Biochemist: The target is an ABM domain-containing protein, or possibly one domain of it, and the binder is an 88-residue minibinder.

Target: MYGTLARARVKPGKADELARVFEQNVELPEGSISVSVLRTDSDPDQVFITGVFASREAYQRNAASPEQDARFRRMRELLVADPEWHDGEVIFARHRAEAESRA

Starting binder: GEDYSVEDLSLDELIDFVEKLRDDPDVSEYVLRIRPNGRGYLVILRRAVGPEPVEVSPENLNVYVYLGDKAEEILSRILEVLRRKKAQ

Which site are we considering?

Structural biologist: A mostly helical stretch from target R56 to R76, plus D82 in a loop and W85 to D87 on a strand. None of these binders has been made or assayed, so structures and binding effects alike are predictions. The starting binder has no reliable pose.

Biochemist: Suppose the first step introduces N37H. What happens to binding?

Structural biologist: Predicted binding decreases. Neither version of this binder loop gives a trustworthy pose, so contacts cannot say why.

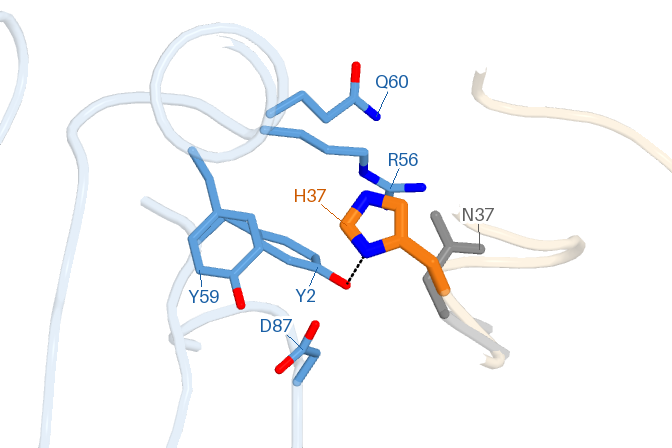
N37H near target Y2, R56, Y59, Q60 and D87, with the old binder overlaid on the new pose (old side chain gray, new orange, target residues blue). Only one of the repeated predictions is pictured each time, with dashes for its possible hydrogen bonds; only those that persist from model to model count as bonds in the text.

Biochemist: Does the E7Y, S76E variant bind less well than the starting design?

Structural biologist: No, about as well, by prediction. These change the binder's first strand and second helix, but its placement stays uncertain, and neither is kept.

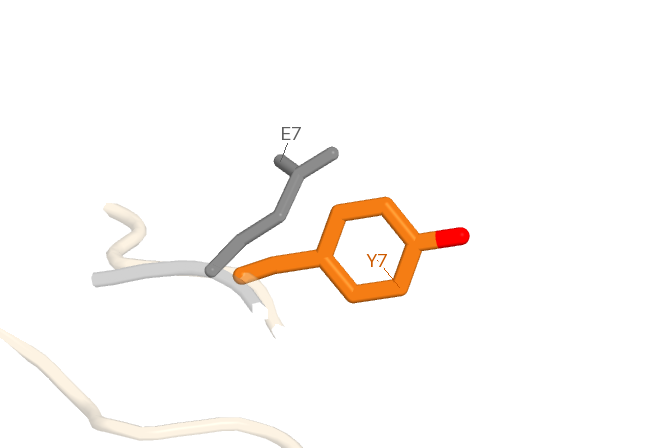
E7Y, with no target residue near enough to draw.

Biochemist: What would you expect from Y4F with G38F?

Structural biologist: Roughly unchanged binding. Putting phenylalanine in two binder loops still yields no dependable pose, so the starting design remains the current lead.

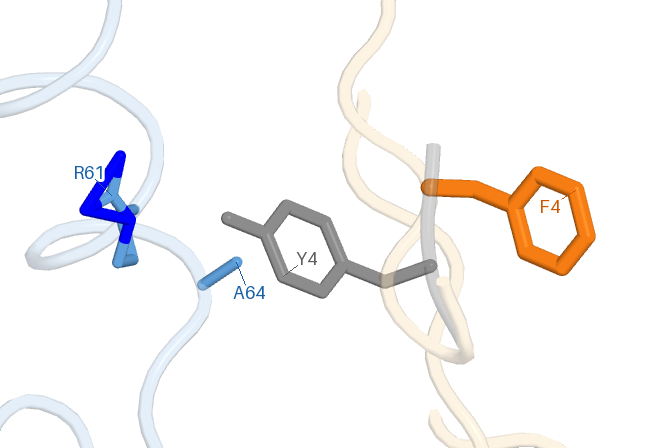
Y4F with target R61 and A64.

Biochemist: Is R22M with Y64I an upgrade?

Structural biologist: Yes, a large predicted upgrade, and a credible pose appears. Binder I64, on the fifth strand, rests against target D69 and F72, while M22, in the first helix, makes no lasting target contact. Compact, greasy isoleucine may suit that surface better than tyrosine, though methionine could help through the fold. Both carry forward.

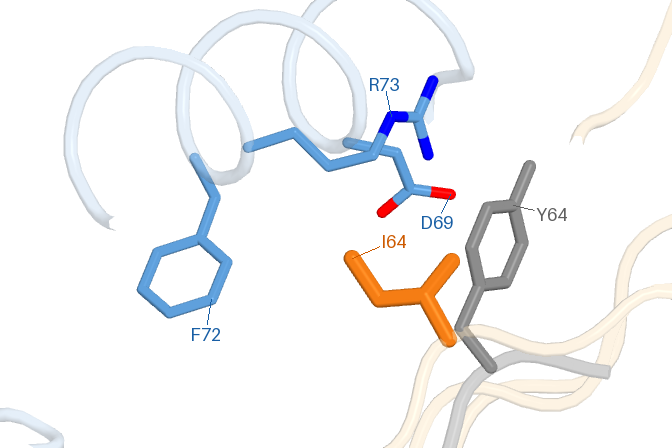
Y64I with target D69, F72 and R73.

Biochemist: Would N60S leave binding unaffected?

Structural biologist: No, computed binding drops. Serine in this binder loop retains asparagine's hydrogen bond to target D82, but binder P36 loses contact with target W85. The shorter side chain may shift how the binder sits.

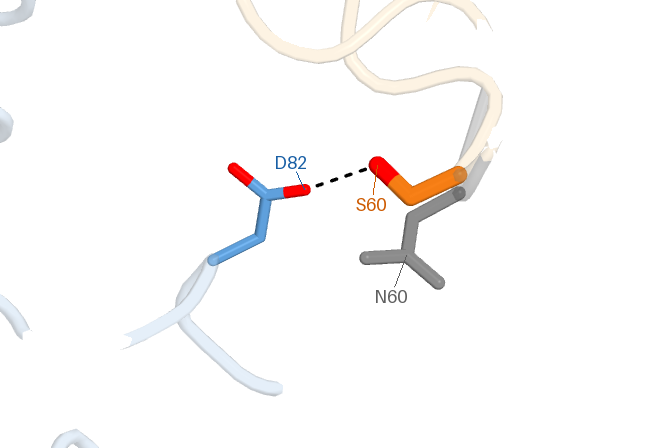
N60S with target D82.

Biochemist: Say we introduce V54E and E55Y. What happens?

Structural biologist: Predicted binding increases, and both join the current lead. Neither position had a consistent contact. Now Y55, on the binder's fourth strand, lies against target F72, R76 and D82 and hydrogen-bonds to the last two, while loop residue E54 grazes target R73. Binder R33 also gains a salt bridge to target D69, although binder N62 leaves target F72. Tyrosine's ring and hydroxyl plausibly suit this mixed aromatic and charged patch, but the pair shares the credit.

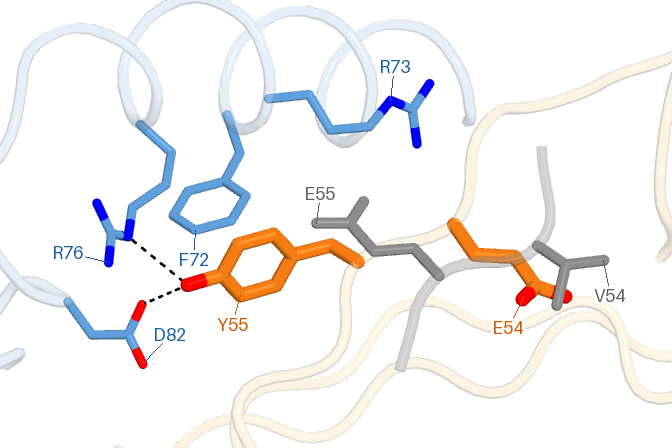
E55Y and V54E with target F72, R73, R76 and D82.

Biochemist: Does the P58L variant bind less well than the current lead?

Structural biologist: No, it is predicted to bind better, and it takes over. Neither residue in this binder loop holds on to the target. Elsewhere, binder P53 trades a backbone hydrogen bond to target R73 for packing against D69 and A70, and binder E52 no longer sits near the like-charged target D69. Removing proline's constraint may let the binder settle more comfortably.

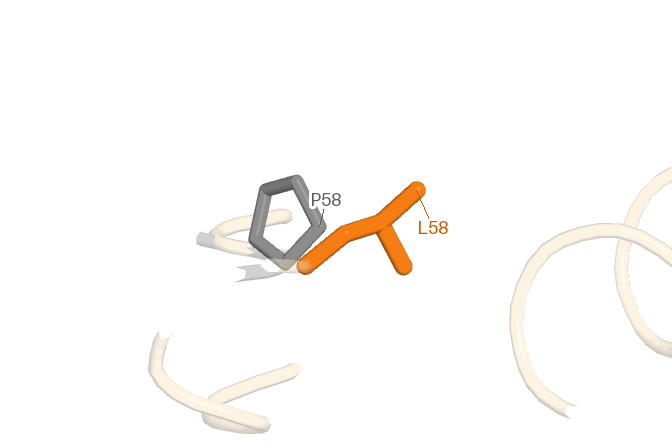
P58L, with no target residue within drawing range.

Biochemist: What would you expect from N62H?

Structural biologist: Much weaker binding, likely. Binder N62, on the fifth strand, touches target D82 and W85 and hydrogen-bonds to D82. Histidine touches both but moves its hydrogen bond to W85, and binder P36 loses that tryptophan. I infer that the smaller amide fits this space better.

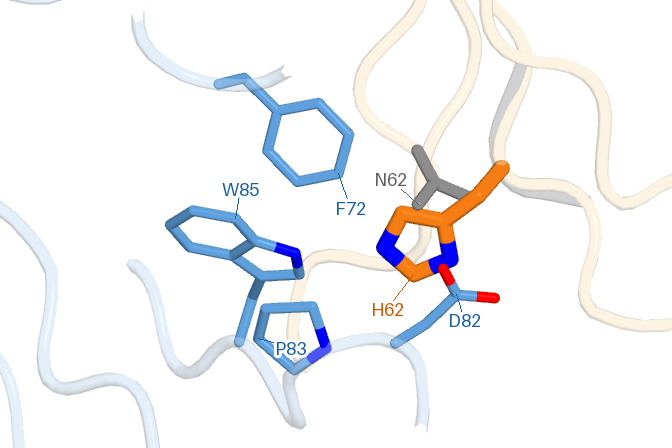
N62H with target F72, D82, P83 and W85.

Biochemist: Is I44V together with N62H an upgrade?

Structural biologist: No, a predicted downgrade, though milder than N62H alone. Histidine makes the same hydrogen-bond swap. On the binder's third strand, I44 covers target A63 and A64, whereas the shorter valine reaches only A64. That doesn't explain the smaller penalty.

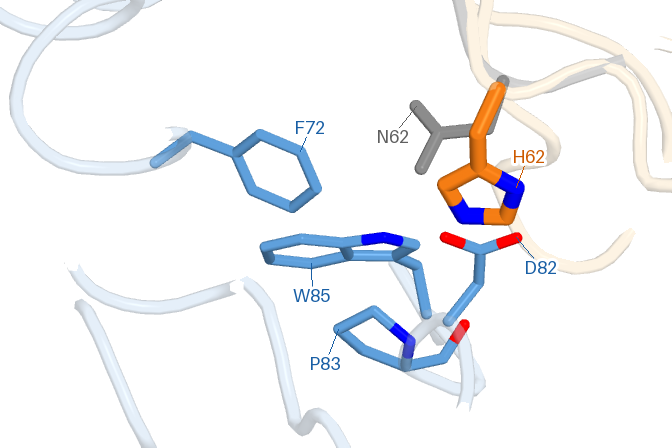
N62H, from the double variant, with target F72, D82, P83 and W85.

Biochemist: Would V6Y with R35N leave binding unaffected?

Structural biologist: No, predicted binding drops sharply and the pose becomes unreliable. In the current lead, V6 on the first strand touches target Q60. Binder R35, on the second, hydrogen-bonds to target Y59, lies against W85 and forms a salt bridge with D87. Asparagine lacks that reach and charge, but a bulky tyrosine could also be responsible.

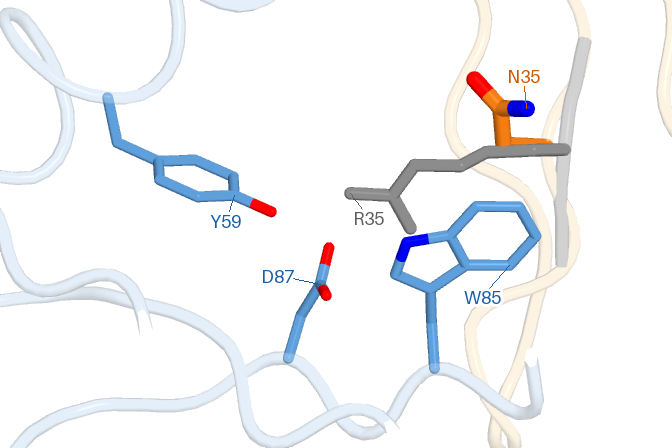
R35N overlaid on the earlier design's pose, with target Y59, W85 and D87.

Biochemist: What happens if N62H comes with I64H?

Structural biologist: Modelled binding decreases greatly. Binder H62 merely touches target D82, without asparagine's hydrogen bond or W85 contact. Where binder I64 rested on target D69, histidine only skims D69 and F72. N62H is already costly alone, so the second histidine's share is unclear.

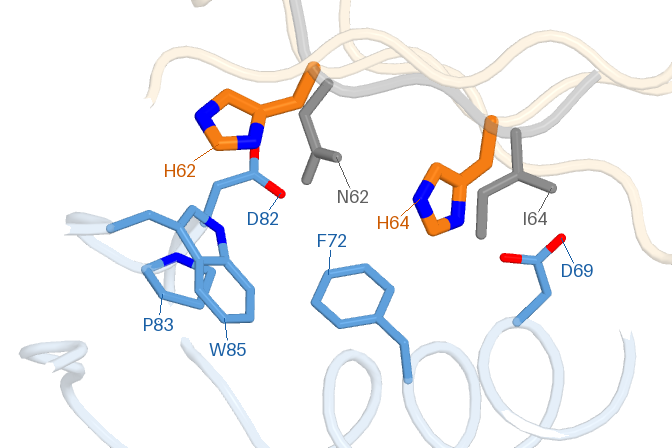
N62H and I64H with target D69, F72, D82, P83 and W85.

Biochemist: Does the Y55E, I64Y variant bind less well than the current lead?

Structural biologist: Yes, far less well in the model. Both positions revert to their starting residues. Binder Y55 contacts target F72, R73, R76 and D82, and glutamate holds none of them. Binder Y64 touches more than isoleucine does, adding target F72 and R73 to D69, yet binder Y4, P36 and N37 all lose interactions. Extra contact at one position need not mean a better overall fit.

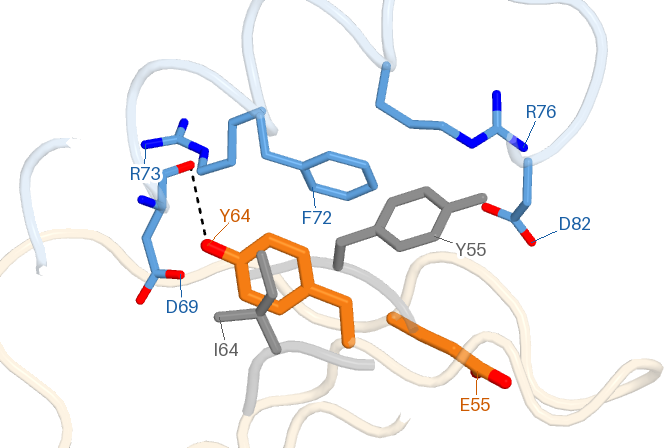
Y55E and I64Y with target D69, F72, R73, R76 and D82.

Biochemist: What would you expect from E54A?

Structural biologist: Much weaker binding, probably, with no dependable pose. Binder E54 hydrogen-bonds to target R73 through its backbone, which alanine could also do, so the contacts don't explain this. Glutamate may favor the loop's shape or complement the nearby target arginines.

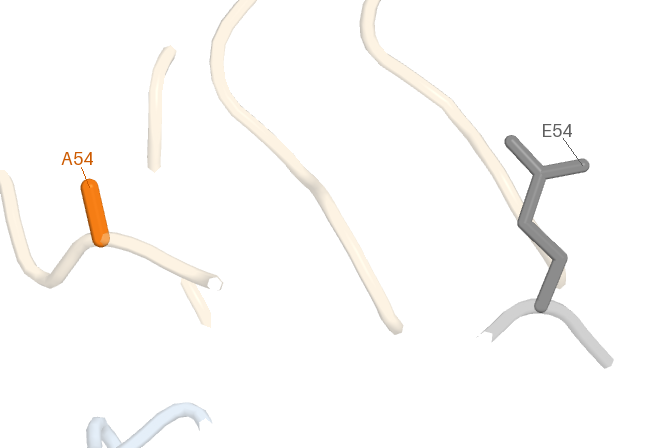
E54A overlaid on the earlier design's pose, with no target residue close enough to draw.

Biochemist: Is V49P with Y55D an upgrade?

Structural biologist: No, a large predicted downgrade. Proline in this binder loop gives up valine's contact with target P66. Aspartate only brushes target F72, R73 and R76, losing tyrosine's hydrogen bonds, and binder R33 loses its salt bridge to target D69. An acid seems a poor stand-in for the ring, even beside arginines, though V49P may contribute.

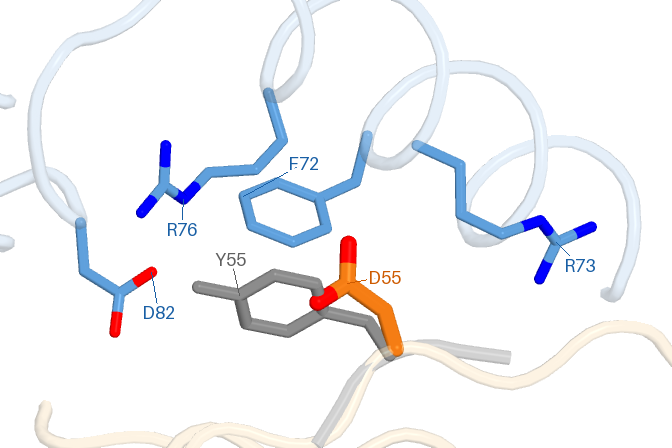
Y55D with target F72, R73, R76 and D82.

Biochemist: Would P36E with E54P leave binding unaffected?

Structural biologist: No, computed binding falls steeply. Binder P36, on the second strand, sits against target W85, which glutamate hardly reaches. Binder P54 loses the backbone hydrogen bond to target R73, although P53 picks one up. Proline's nonpolar ring probably suits tryptophan better than a carboxylate does, but either substitution could be responsible.

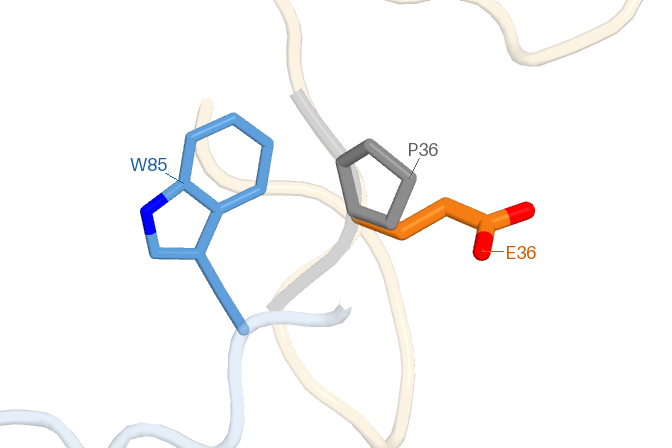
P36E with target W85.

Biochemist: Suppose we introduce Y4W and G38K. What happens?

Structural biologist: Predicted binding decreases greatly. Tryptophan retains binder Y4's contacts with target R61 and A64. Lysine loses binder G38's backbone hydrogen bond to target W85, and neighboring N37 loses its own to target D87. Glycine may permit the loop shape needed to pair with that strand, though the substitutions aren't separated.

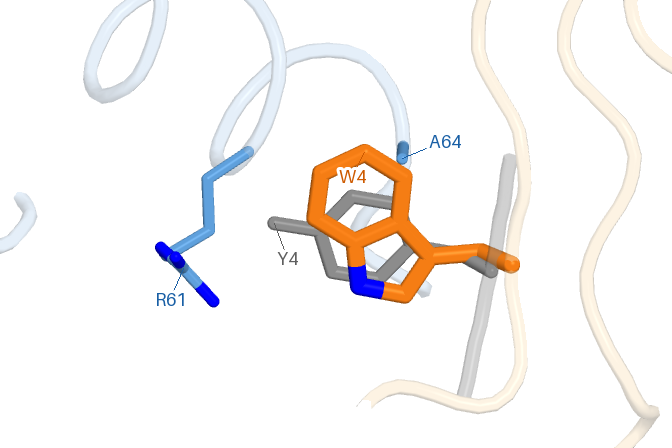
Y4W with target R61 and A64.

Biochemist: Does the R33V, S57A variant bind less well than the current lead?

Structural biologist: Yes, much less well, by prediction. Valine on the binder's second strand cannot form arginine's salt bridge with target D69. Position 57, on the fourth strand, only grazes target D82 either way. The lost charge pair is the likelier cause, but that is an inference.

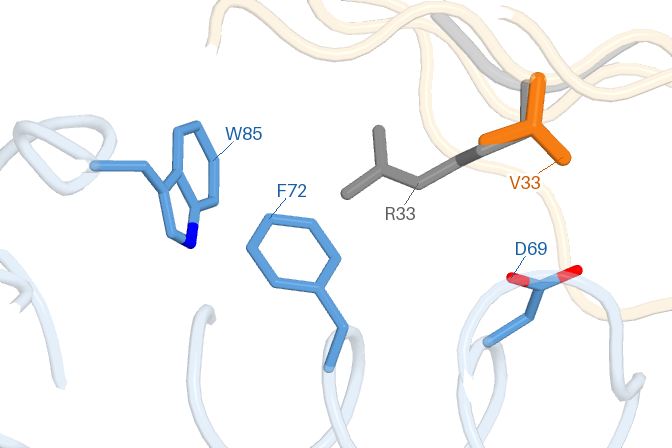
R33V with target D69, F72 and W85.

Biochemist: What would you expect from N62P?

Structural biologist: Much weaker binding, likely. Proline still touches target D82 but loses asparagine's hydrogen bond and its contact with target W85. Binder N60 loses its bond to D82 too. Like histidine, proline fails to reproduce the amide's role, and it may also distort the strand.

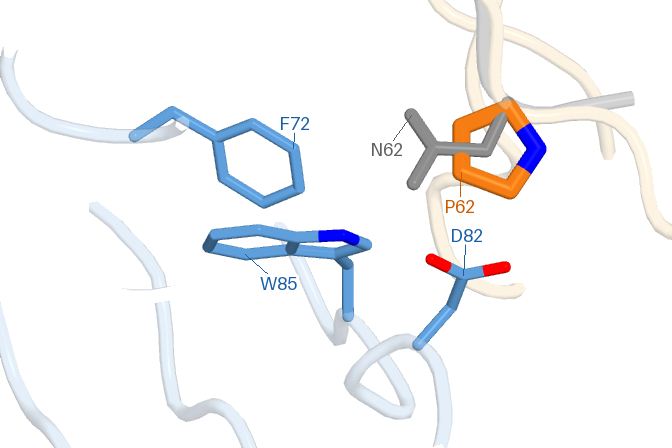
N62P with target F72, D82 and W85.

Biochemist: Is I64H alone an upgrade?

Structural biologist: No, a large predicted downgrade. Histidine keeps isoleucine's contact with target D69 and even adds a hydrogen bond. However, binder Y4 leaves target R61, and binder P36 and G38 let go of target W85. As with tyrosine, a ring here may nudge the binder out of position.

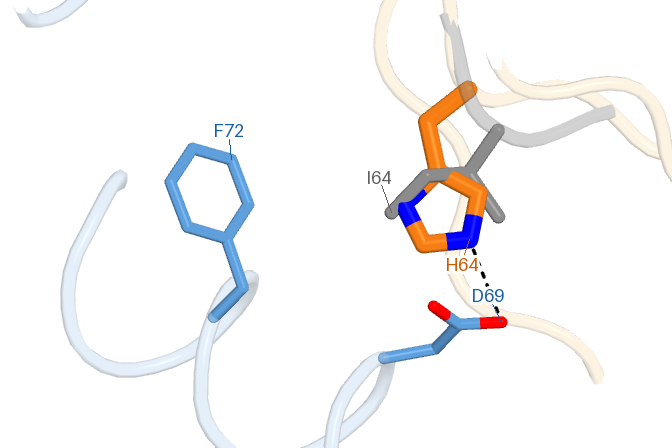
I64H with target D69 and F72.

Biochemist: Which design comes out best overall?

Structural biologist: The one carrying R22M, V54E, E55Y, P58L and Y64I. It has a confidently modelled interface and is predicted to bind far better than the start.

Final binder: GEDYSVEDLSLDELIDFVEKLMDDPDVSEYVLRIRPNGRGYLVILRRAVGPEPEYVSLENLNVIVYLGDKAEEILSRILEVLRRKKAQ

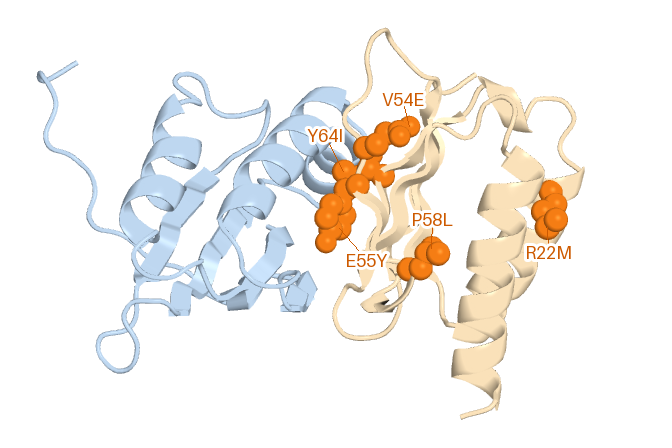
The final complex, target pale blue and binder pale orange, with side chains that differ from the start as orange spheres.

Biochemist: So what does this target want from a binder?

Structural biologist: The predictions favor arginines facing its acids: binder R33 and R46 at target D69, and R35 at D87. They favor tyrosine at binder 55 across target F72, R73, R76 and D82, asparagines at 60 and 62 hydrogen-bonding to target D82, and compact, nonpolar isoleucine at 64. Binder P36 rests on target W85 while N37 and G38 pair with that strand's backbone. Binder Y4, V6, I44, V49 and P53 supply packing along the target's helical stretch. E54 and L58 are also favored, apparently for indirect reasons.

The predictions argue against serine at binder 60, histidine or proline at 62, histidine at 64 and alanine at 54. With less certainty, because these changes come in pairs, they also disfavor acids at 36 or 55, tyrosine at 64, and replacing R33, R35 or G38.